# Reshaping a nanobody against a CYTH domain-containing protein

The starting nanobody lay across a glutamate-rich set of strands on its target, a CYTH domain-containing protein. CDR3 made most of the contact, while CDR1 and CDR2 reached the target's N-terminus. All structures and outcomes here were computed, and none was measured at the bench.

Target: MTNTEIEKKFLVTSTEFLKQPHTQKKLLQGYLCSEPSRTVRIRTDGMSGYITIKGETHGITRKEYEYTIPLKDAEELIQMCNEKIVKTRHYIPMGKHTYEVDVFEDKNKGLIVAEIELESETENFIKPQWLGKEVSQDSRYYNSQLTKKPYCEWTEN

Starting nanobody: QVQLQESGGGLVQAGGSLRLSCAASGRTRSNLAMGWFRQAPGKEREFVTAINRDGGSTNYADSVKGRFTISRDNAKNTAYLQMNSLKPEDTAVYYCAGRRRGWSDLEVAPRYWGQGTQVTVSS

A model of the two together, with the target as the first chain:
């Protein structure tokens, strides 16, 4: 049995998603390993800590393993990371799916990215008006890569 | 499509025990992270517990720690909720929930829901 996730990633063209009631979490995370073929992420939402291992992306598919770790351990492990990501994740229900819309802070301020988990690469989903260009295969938008070249350092449109 | 079906609800005396089951069926490429929510009359639905895909990590709401245990049998695609030392405050409709990715998000963004099963704890 393999642990596989399928997701698509989109730019967000407006803050209209804020108008519907929804849950949000402020996330602090860092990477112990940021190699594209194997990332090791430590994350906390202030209440719990998590370690996530992700494998290589094949199209919009990659393997994912995620475990809860003690909050204190997560805080210590994040301090070992050179670069950190701070973002607020908004969970926006849309039909049978929920968009995870990340509003980045600090060195990535101005970046807003929406993700949606799918059962197959061809599954239909609702595309709201605030959903922009698909960037699923653009590795510059991966959180692990944003630790290496933050959005504020992008010289291009 | 994934479907979740709860069973095992019923009436029980305070201090008693009950075991809920949630069977997952339908097409799936991998096991789900699974969990339980509950909704008492006139209250918002609240998180009870979750277990990751392989059963190695669990999370519990403070109100049930030490009394409730989540487990799973992946050969049967079934999650279980053993509820011990039940209190009248545990009376609610219990919903099974599931999610494929990011089991840390099961509490806030479940993808699949069951129909619910009633648990009533009499004093």
């Amino acid at each position: 049995m393999t642990n596989t996730e399928i997701e698509k990633k989109f730019l967000v063209t407006s803050t209209e998603f804020l108008k519907q009631p929804h849950t949000q979490k402020k996330l602090l995370q860092g990477y112990l390993c940021s190699e594209p073929s194997r990332t090791v992420r430590i994350r906390t939402d202030g209440m719990s800590g998590y370690i996530t291992i992700k494998g290589e992306t094949h199209g919009i598919t990659r393997k994912e393993y995620e475990y809860t770790i003690p909050l204190k351990d997560a805080e210590e492990l994040i301090q070992m990371c050179n670069e950190k990501i701070v973002k607020t994740r908004h969970y926006i229900p849309m039909g049978k799916h929920t968009y995870e819309v990340d509003v980045f802070e600090d060195k990535n301020k101005g970046l807003i990215v929406a993700e949606i988990e799918l059962e197959s690469e061809t599954e239909n989903f609702i595309k709201p008006q605030w959903l922009g260009k698909e960037v699923s295969q653009d590795s510059r938008y991966y959180n692990s890569q944003l630790t290496k070249k933050p959005y504020c350092e992008w010289t291009e449109n | 499509q994934v479907q979740l079906q709860e069973s095992g609800g019923g009436l029980v005396q305070a201090g008693g025990s009950l075991r809920l089951s949630c069977a997952a069926s339908g097409r799936t490429r991998s096991n789900l992270a699974m969990g339980w929510f509950r909704q008492a009359p006139g209250k918002e639905r609240e998180f009870v517990t979750a277990i990751n895909r392989d059963g190695g990590s669990t999370n519990y709401a403070d109100s049930v720690k030490g009394r409730f245990t989540i487990s799973r049998d992946n050969a049967k695609n079934t999650a279980y909720l053993q509820m011990n030392s039940l209190k009248p405050e545990d009376t609610a409709v219990y919903y099974c929930a599931g999610r494929r990715r990011g089991w840390s998000d099961l509490e806030v963004a479940p993808r699949y829901w069951g129909q619910g099963t009633q648990v009533t704890v009499s004093s």

Numbering is sequential along each chain, with no antibody scheme. The binder's Arg99, Arg100, Arg101 and Arg111 formed salt bridges with target glutamates. Its Trp103 rested on target Glu66, and its Val108 and Ala109 on target Tyr91. Every swap was made in the nanobody, on the best design so far, called the current lead.

## 1. Ser30 and Trp103

Arginine in place of Ser30, with phenylalanine in place of Trp103, left predicted binding about the same. The smaller ring kept tryptophan's contacts with target Glu66, and Arg30 only grazed target Asn3. The starting design remained the current lead.

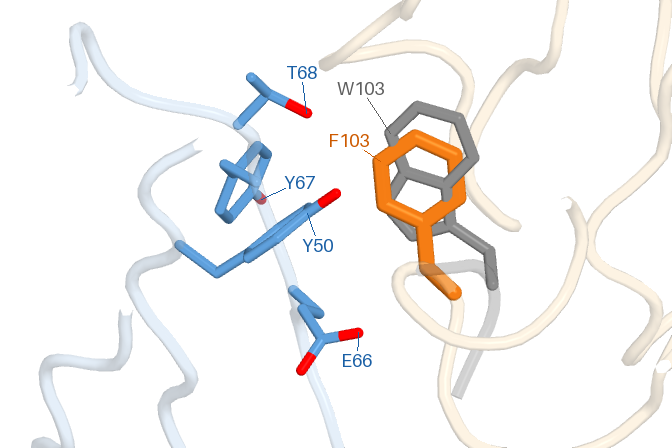
Phenylalanine (new, orange) in place of Trp103 (old, gray), with target Tyr50, Glu66, Tyr67 and Thr68 (blue). Dashes in these pictures mark polar contacts in a single prediction; the text follows the consensus of the predictions, so the two can differ.

## 2. Arg101

Tyrosine in place of Arg101 came out level in the prediction and was not kept. Salt bridges to target Glu7, Glu100 and Glu115 disappeared, but tyrosine hydrogen-bonded to the target backbone from Asn3 to Glu5 and packed nearby, which probably compensated.

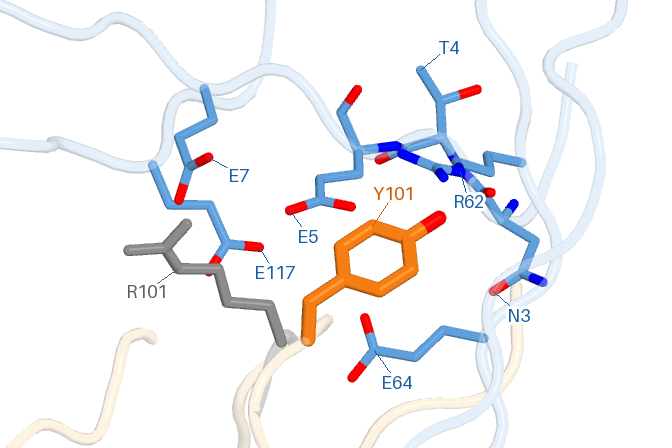
Tyrosine in place of Arg101, with target Thr4, Glu5, Glu7 and Glu64.

## 3. Trp103 and Val108

With phenylalanine in place of Trp103 and tyrosine in place of Val108, the modelled interaction got stronger. Phe103 now lay against target Tyr50 and Tyr67 as well as Glu66. Tyr108 covered the same target patch as valine (Thr23, Lys25 and Tyr91), perhaps more fully. Neither swap was tested alone, and both entered the current lead.

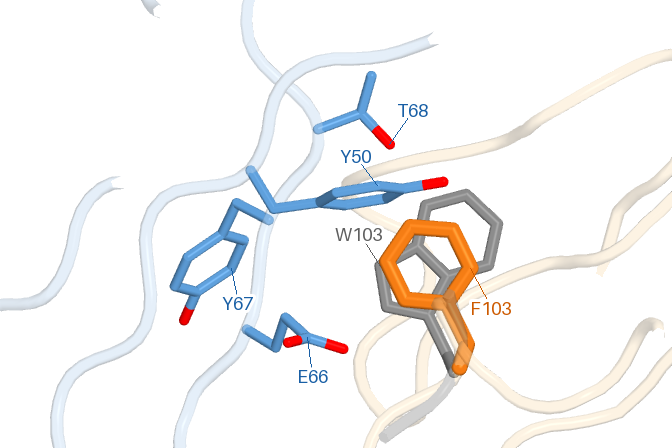
Phenylalanine in place of Trp103, with target Tyr50, Glu66 and Tyr67.

## 4. Tyr108 and Arg111

Isoleucine in place of Tyr108 and alanine in place of Arg111 were predicted to weaken binding and were dropped. Isoleucine kept the same neighbours, whereas alanine gave up arginine's packing against target His97 and salt bridge to Glu123, a plausible cause.

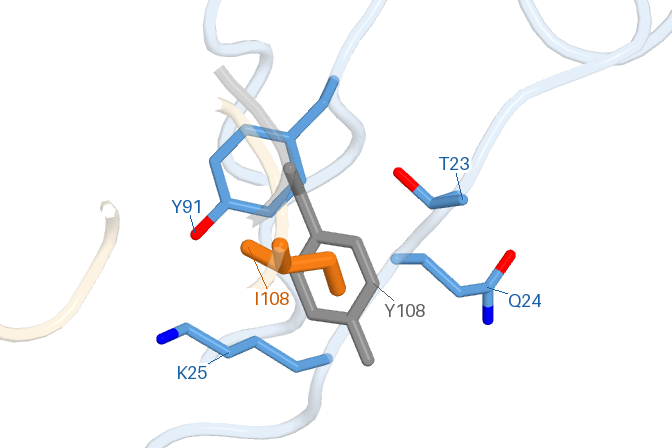
Isoleucine in place of Tyr108, with target Thr23, Lys25 and Tyr91.

## 5. Asn52, Thr58 and Arg111

This step put glutamate in place of Asn52, asparagine in place of Thr58 and leucine in place of Arg111, and predicted affinity fell. Glu52 brought negative charge close to target Glu66, and Asn58 made no lasting contact. Leu111 leaned on target Glu117 but could not pair with Glu123. Either charge change may have hurt, and the current lead stood.

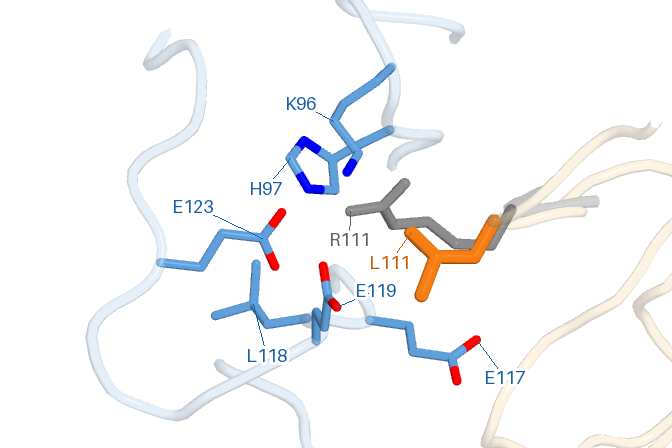
Leucine in place of Arg111, with target His97, Glu117 and Glu123.

## 6. Arg99, Tyr108 and Arg111

Histidine in place of Arg99, valine in place of Tyr108 and proline in place of Arg111 came out far behind in the prediction. The discarded variant could not be placed reliably, so its contacts were unknown. The arginines had paired with target Glu100, Glu117 and Glu123, and proline may also have distorted CDR3.

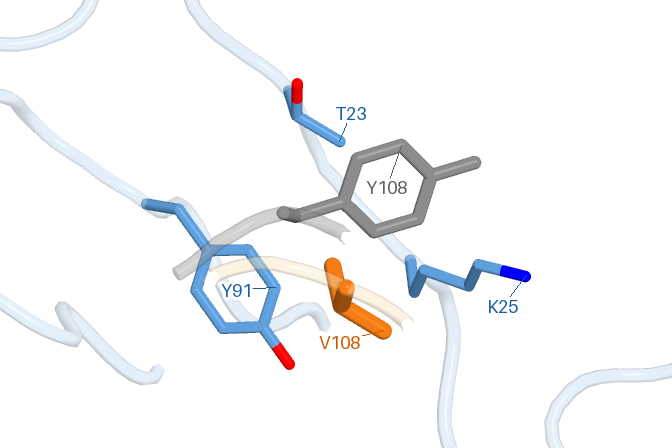
Valine in place of Tyr108, with target Thr23, Lys25 and Tyr91.

## 7. Phe103

Serine in place of Phe103 made the modelled interaction weaker. The ring had packed against target Tyr50, Glu66 and Tyr67, while serine merely brushed Glu66. That surface apparently needed a large side chain, and phenylalanine stayed.

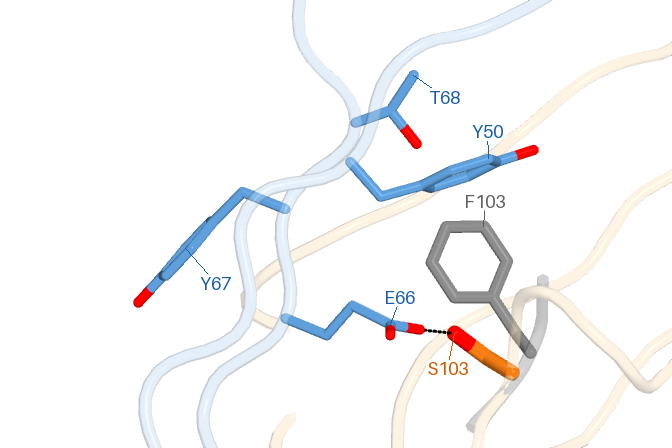
Serine in place of Phe103, with target Tyr50, Glu66 and Tyr67.

## 8. Asn59

With glutamate in place of Asn59, predicted affinity rose, and the swap was kept. Asparagine had hydrogen-bonded to target Tyr50 and Thr68. Glutamate retained the Tyr50 bond and packed against both, so its extra reach probably helped, with these uncharged partners tolerating an acid.

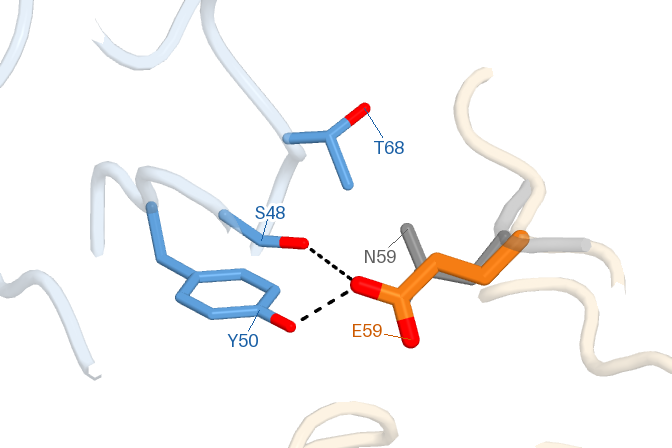
Glutamate in place of Asn59, with target Ser48, Tyr50 and Thr68.

## 9. Arg111

Serine in place of Arg111 was less likely to bind, by the model, and was set aside. Packing against target His97 and Glu117 vanished along with the Glu123 salt bridge. This lone swap suggested that arginine's length and charge mattered here.

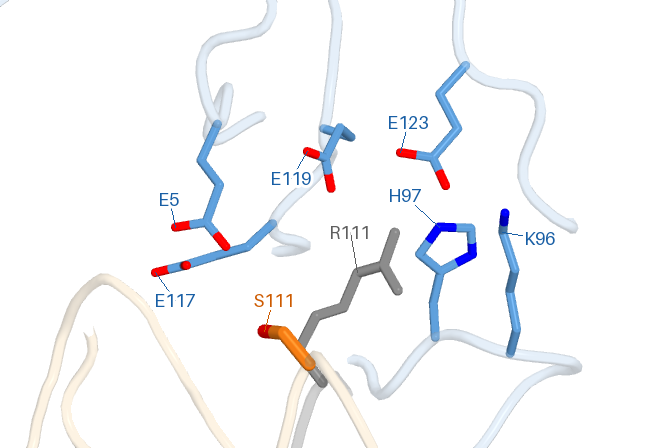
Serine in place of Arg111, with target His97, Glu117 and Glu123.

## 10. Ser104, Asp105 and Arg111

Tyrosine in place of Ser104, glutamate in place of Asp105 and proline in place of Arg111 were predicted to weaken binding greatly, and none was kept. Ser104 had hydrogen-bonded to target Glu66, and Asp105 had paired with target Arg89. Crowding there may have compounded the loss of Arg111, but no trustworthy complex emerged to check.

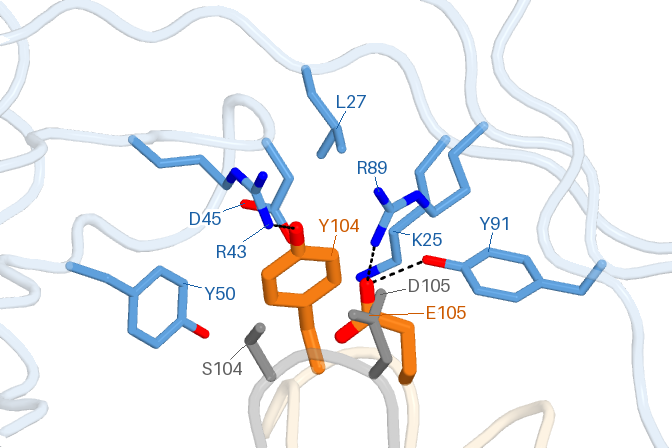
Tyrosine in place of Ser104 and glutamate in place of Asp105, with target Lys25, Tyr50, Arg89 and Tyr91.

## 11. Pro110

Isoleucine in place of Pro110 sent predicted affinity sharply down, leaving no dependable binding position. Proline had hardly touched target Thr98, so contacts did not explain this. It may have held CDR3 in shape, and it stayed.

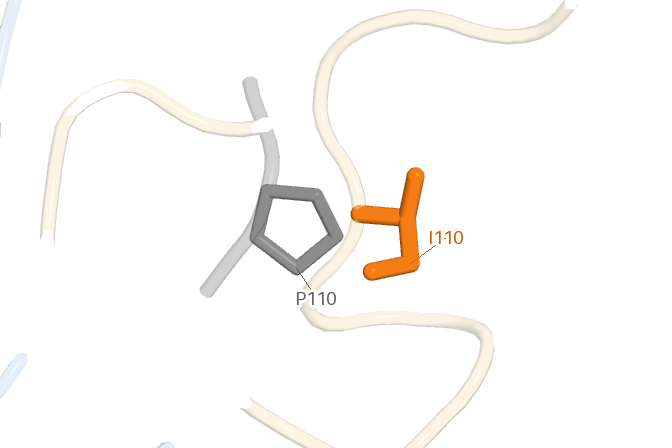
Isoleucine in place of Pro110, with no target residue near enough to draw.

## 12. Arg100

Glycine in place of Arg100 came out ahead in the prediction and joined the current lead. The backbone hydrogen bond to target Glu117 survived without arginine's packing, and the binder's Asn31 gained hydrogen bonds to target Thr2 and Asn3. Removing bulk may have let CDR1 settle.

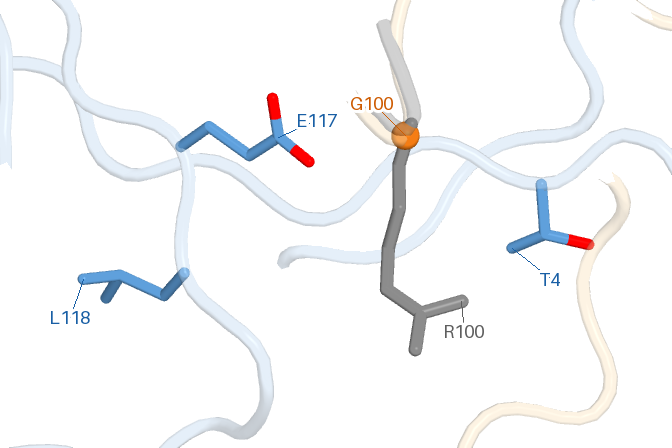
Glycine in place of Arg100, with target Thr4, Glu117 and Leu118.

## 13. Asn52 and Tyr112

With arginine in place of Asn52 and histidine in place of Tyr112, the modelled interaction got much weaker, and both were dropped. Local contacts did not explain it: Arg52 still bonded to the backbone of target Glu66, and His112 gained hydrogen bonds to target Glu5 and Glu119. The binder's Asn31 did lose its hold on the target's N-terminus, which may have contributed.

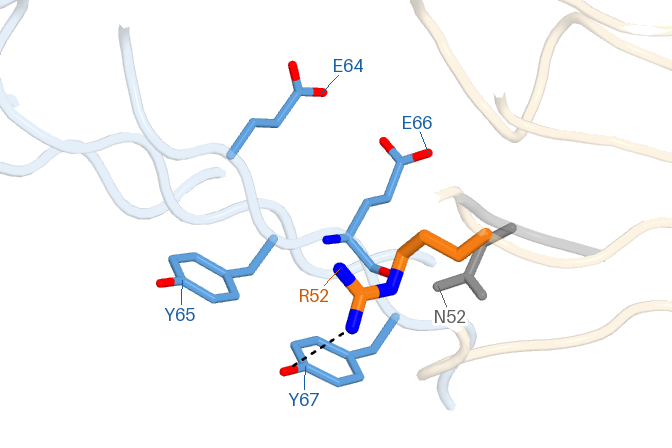
Arginine in place of Asn52, with target Glu66 and Tyr67.

## 14. Asn52 and Arg111

Threonine in place of Asn52 and methionine in place of Arg111 fell far behind the current lead in the prediction. Threonine lost the backbone bond to target Glu66. Methionine lay along target Glu117 to Glu119 without the Glu123 salt bridge, and the binder's Asn31 again let go. Packing seemed a poor substitute for these polar contacts.

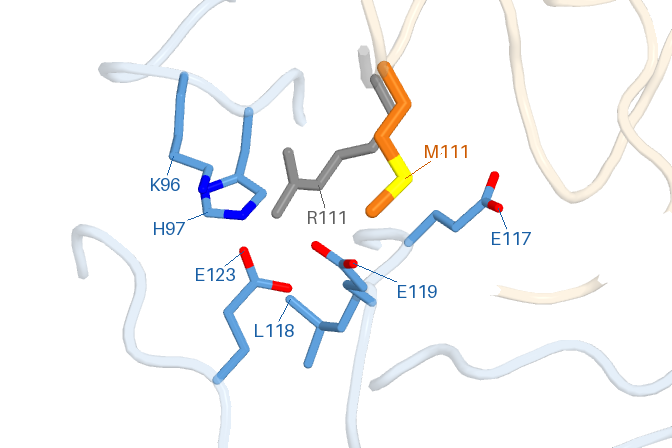
Methionine in place of Arg111, with target Glu117, Leu118, Glu119 and Glu123.

## 15. Ser30

Arginine in place of Ser30 left predicted affinity essentially unchanged, so the current lead stood. Hydrogen bonds to the backbone of target Thr2 and Thr4 gave way to packing against target Ile6 and a salt bridge with Glu117, apparently an even trade.

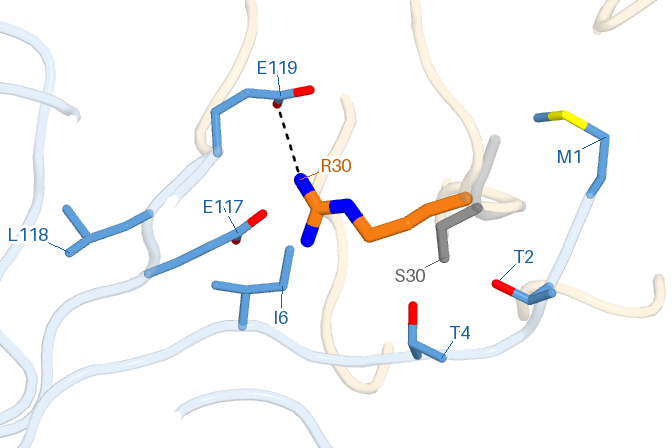
Arginine in place of Ser30, with target Thr2, Thr4, Ile6 and Glu117.

## 16. Arg99

Lysine in place of Arg99 was predicted to weaken binding and was not kept. Lysine still paired with target Glu100 and even added Glu117, but the binder's Asn31 and Arg53 lost hydrogen bonds to the target's N-terminus. Arginine's shape may have mattered as well as its charge.

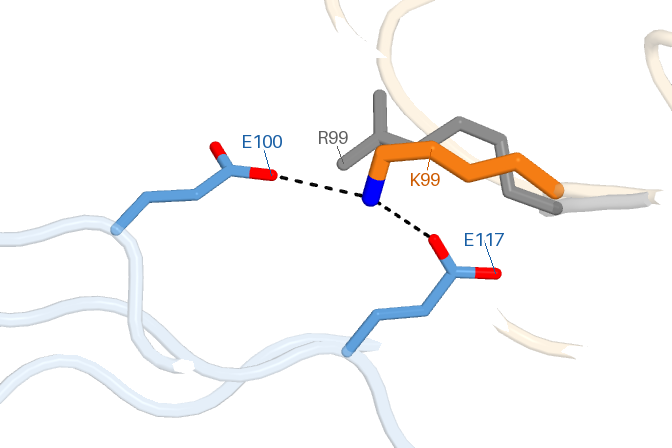
Lysine in place of Arg99, with target Glu100 and Glu117.

## 17. Ser30, Leu32 and Asp54

Arginine in place of Ser30, tyrosine in place of Leu32 and glycine in place of Asp54 made the nanobody more likely to bind, by the model, and were carried forward. Arg30 paired with target Glu117 and Glu119. Tyr32 packed against and hydrogen-bonded to that same Glu119, where leucine had made no lasting contact. Gly54 gave up hydrogen bonds to target Asn3 and Tyr67. Since Arg30 alone had been neutral, the gain presumably needed at least one of its companions.

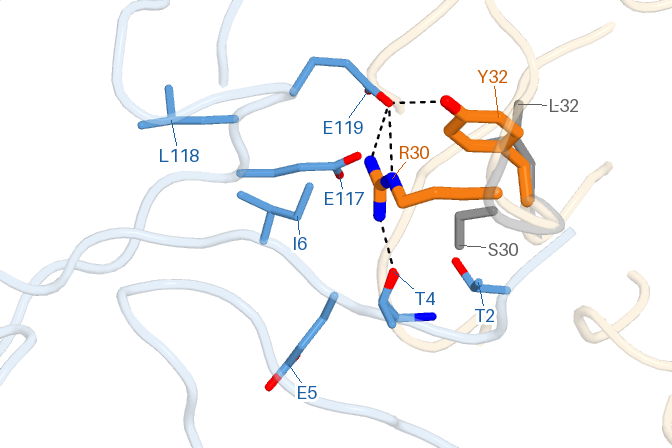
Arginine in place of Ser30 and tyrosine in place of Leu32, with target Thr4, Ile6, Glu117 and Glu119.

## 18. Asn31, Tyr108 and Tyr112

With leucine in place of Asn31, proline in place of Tyr108 and threonine in place of Tyr112, predicted affinity fell steeply, and the current lead stood. No reliable complex was obtained. The swaps removed side chains that had engaged target Asn3, Tyr91 and Glu119, respectively, and proline may have bent CDR3.

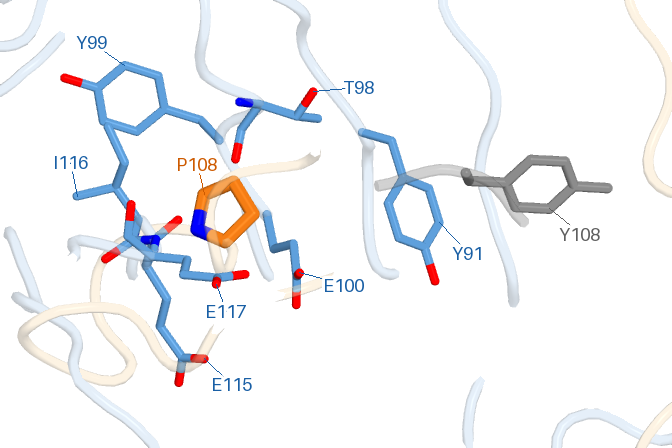
Proline in place of Tyr108, laid onto the earlier design's pose, with target Tyr91, Thr98 and Glu100.

## The final design and what the target wants

The best design came from step 17 and finished far ahead of the start in the prediction, with a confidently modelled interface. It carried Arg30, Tyr32, Gly54, Glu59, Gly100, Phe103 and Tyr108.

Final nanobody: QVQLQESGGGLVQAGGSLRLSCAASGRTRRNYAMGWFRQAPGKEREFVTAINRGGGSTEYADSVKGRFTISRDNAKNTAYLQMNSLKPEDTAVYYCAGRGRGFSDLEYAPRYWGQGTQVTVSS

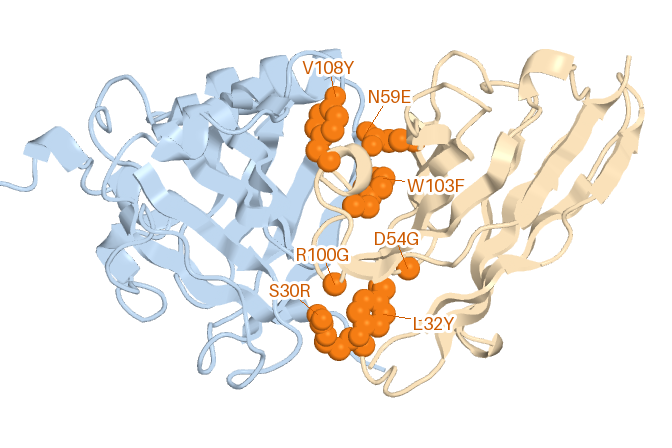
The final complex, with the target pale blue, the binder pale orange and changed side chains as orange spheres.

The predictions favored arginine at binder positions 99 and 111, facing target Glu100 and Glu123, and an aromatic ring at 103 against target Tyr50, Glu66 and Tyr67. They also favored the binder's Glu59 beside target Tyr50 and, within combined swaps, its Tyr108 over target Tyr91 and its Arg30 and Tyr32 around target Glu119. Positive charge was not useful everywhere: binder position 100 did better as glycine, and 101 tolerated tyrosine.

The predictions argued against shrinking the binder's Phe103, replacing its Pro110 or Arg111, or treating lysine as equivalent to Arg99. Less directly, they cautioned against new CDR3 prolines, replacing Asn52, and loosening Asn31 from the target's N-terminus.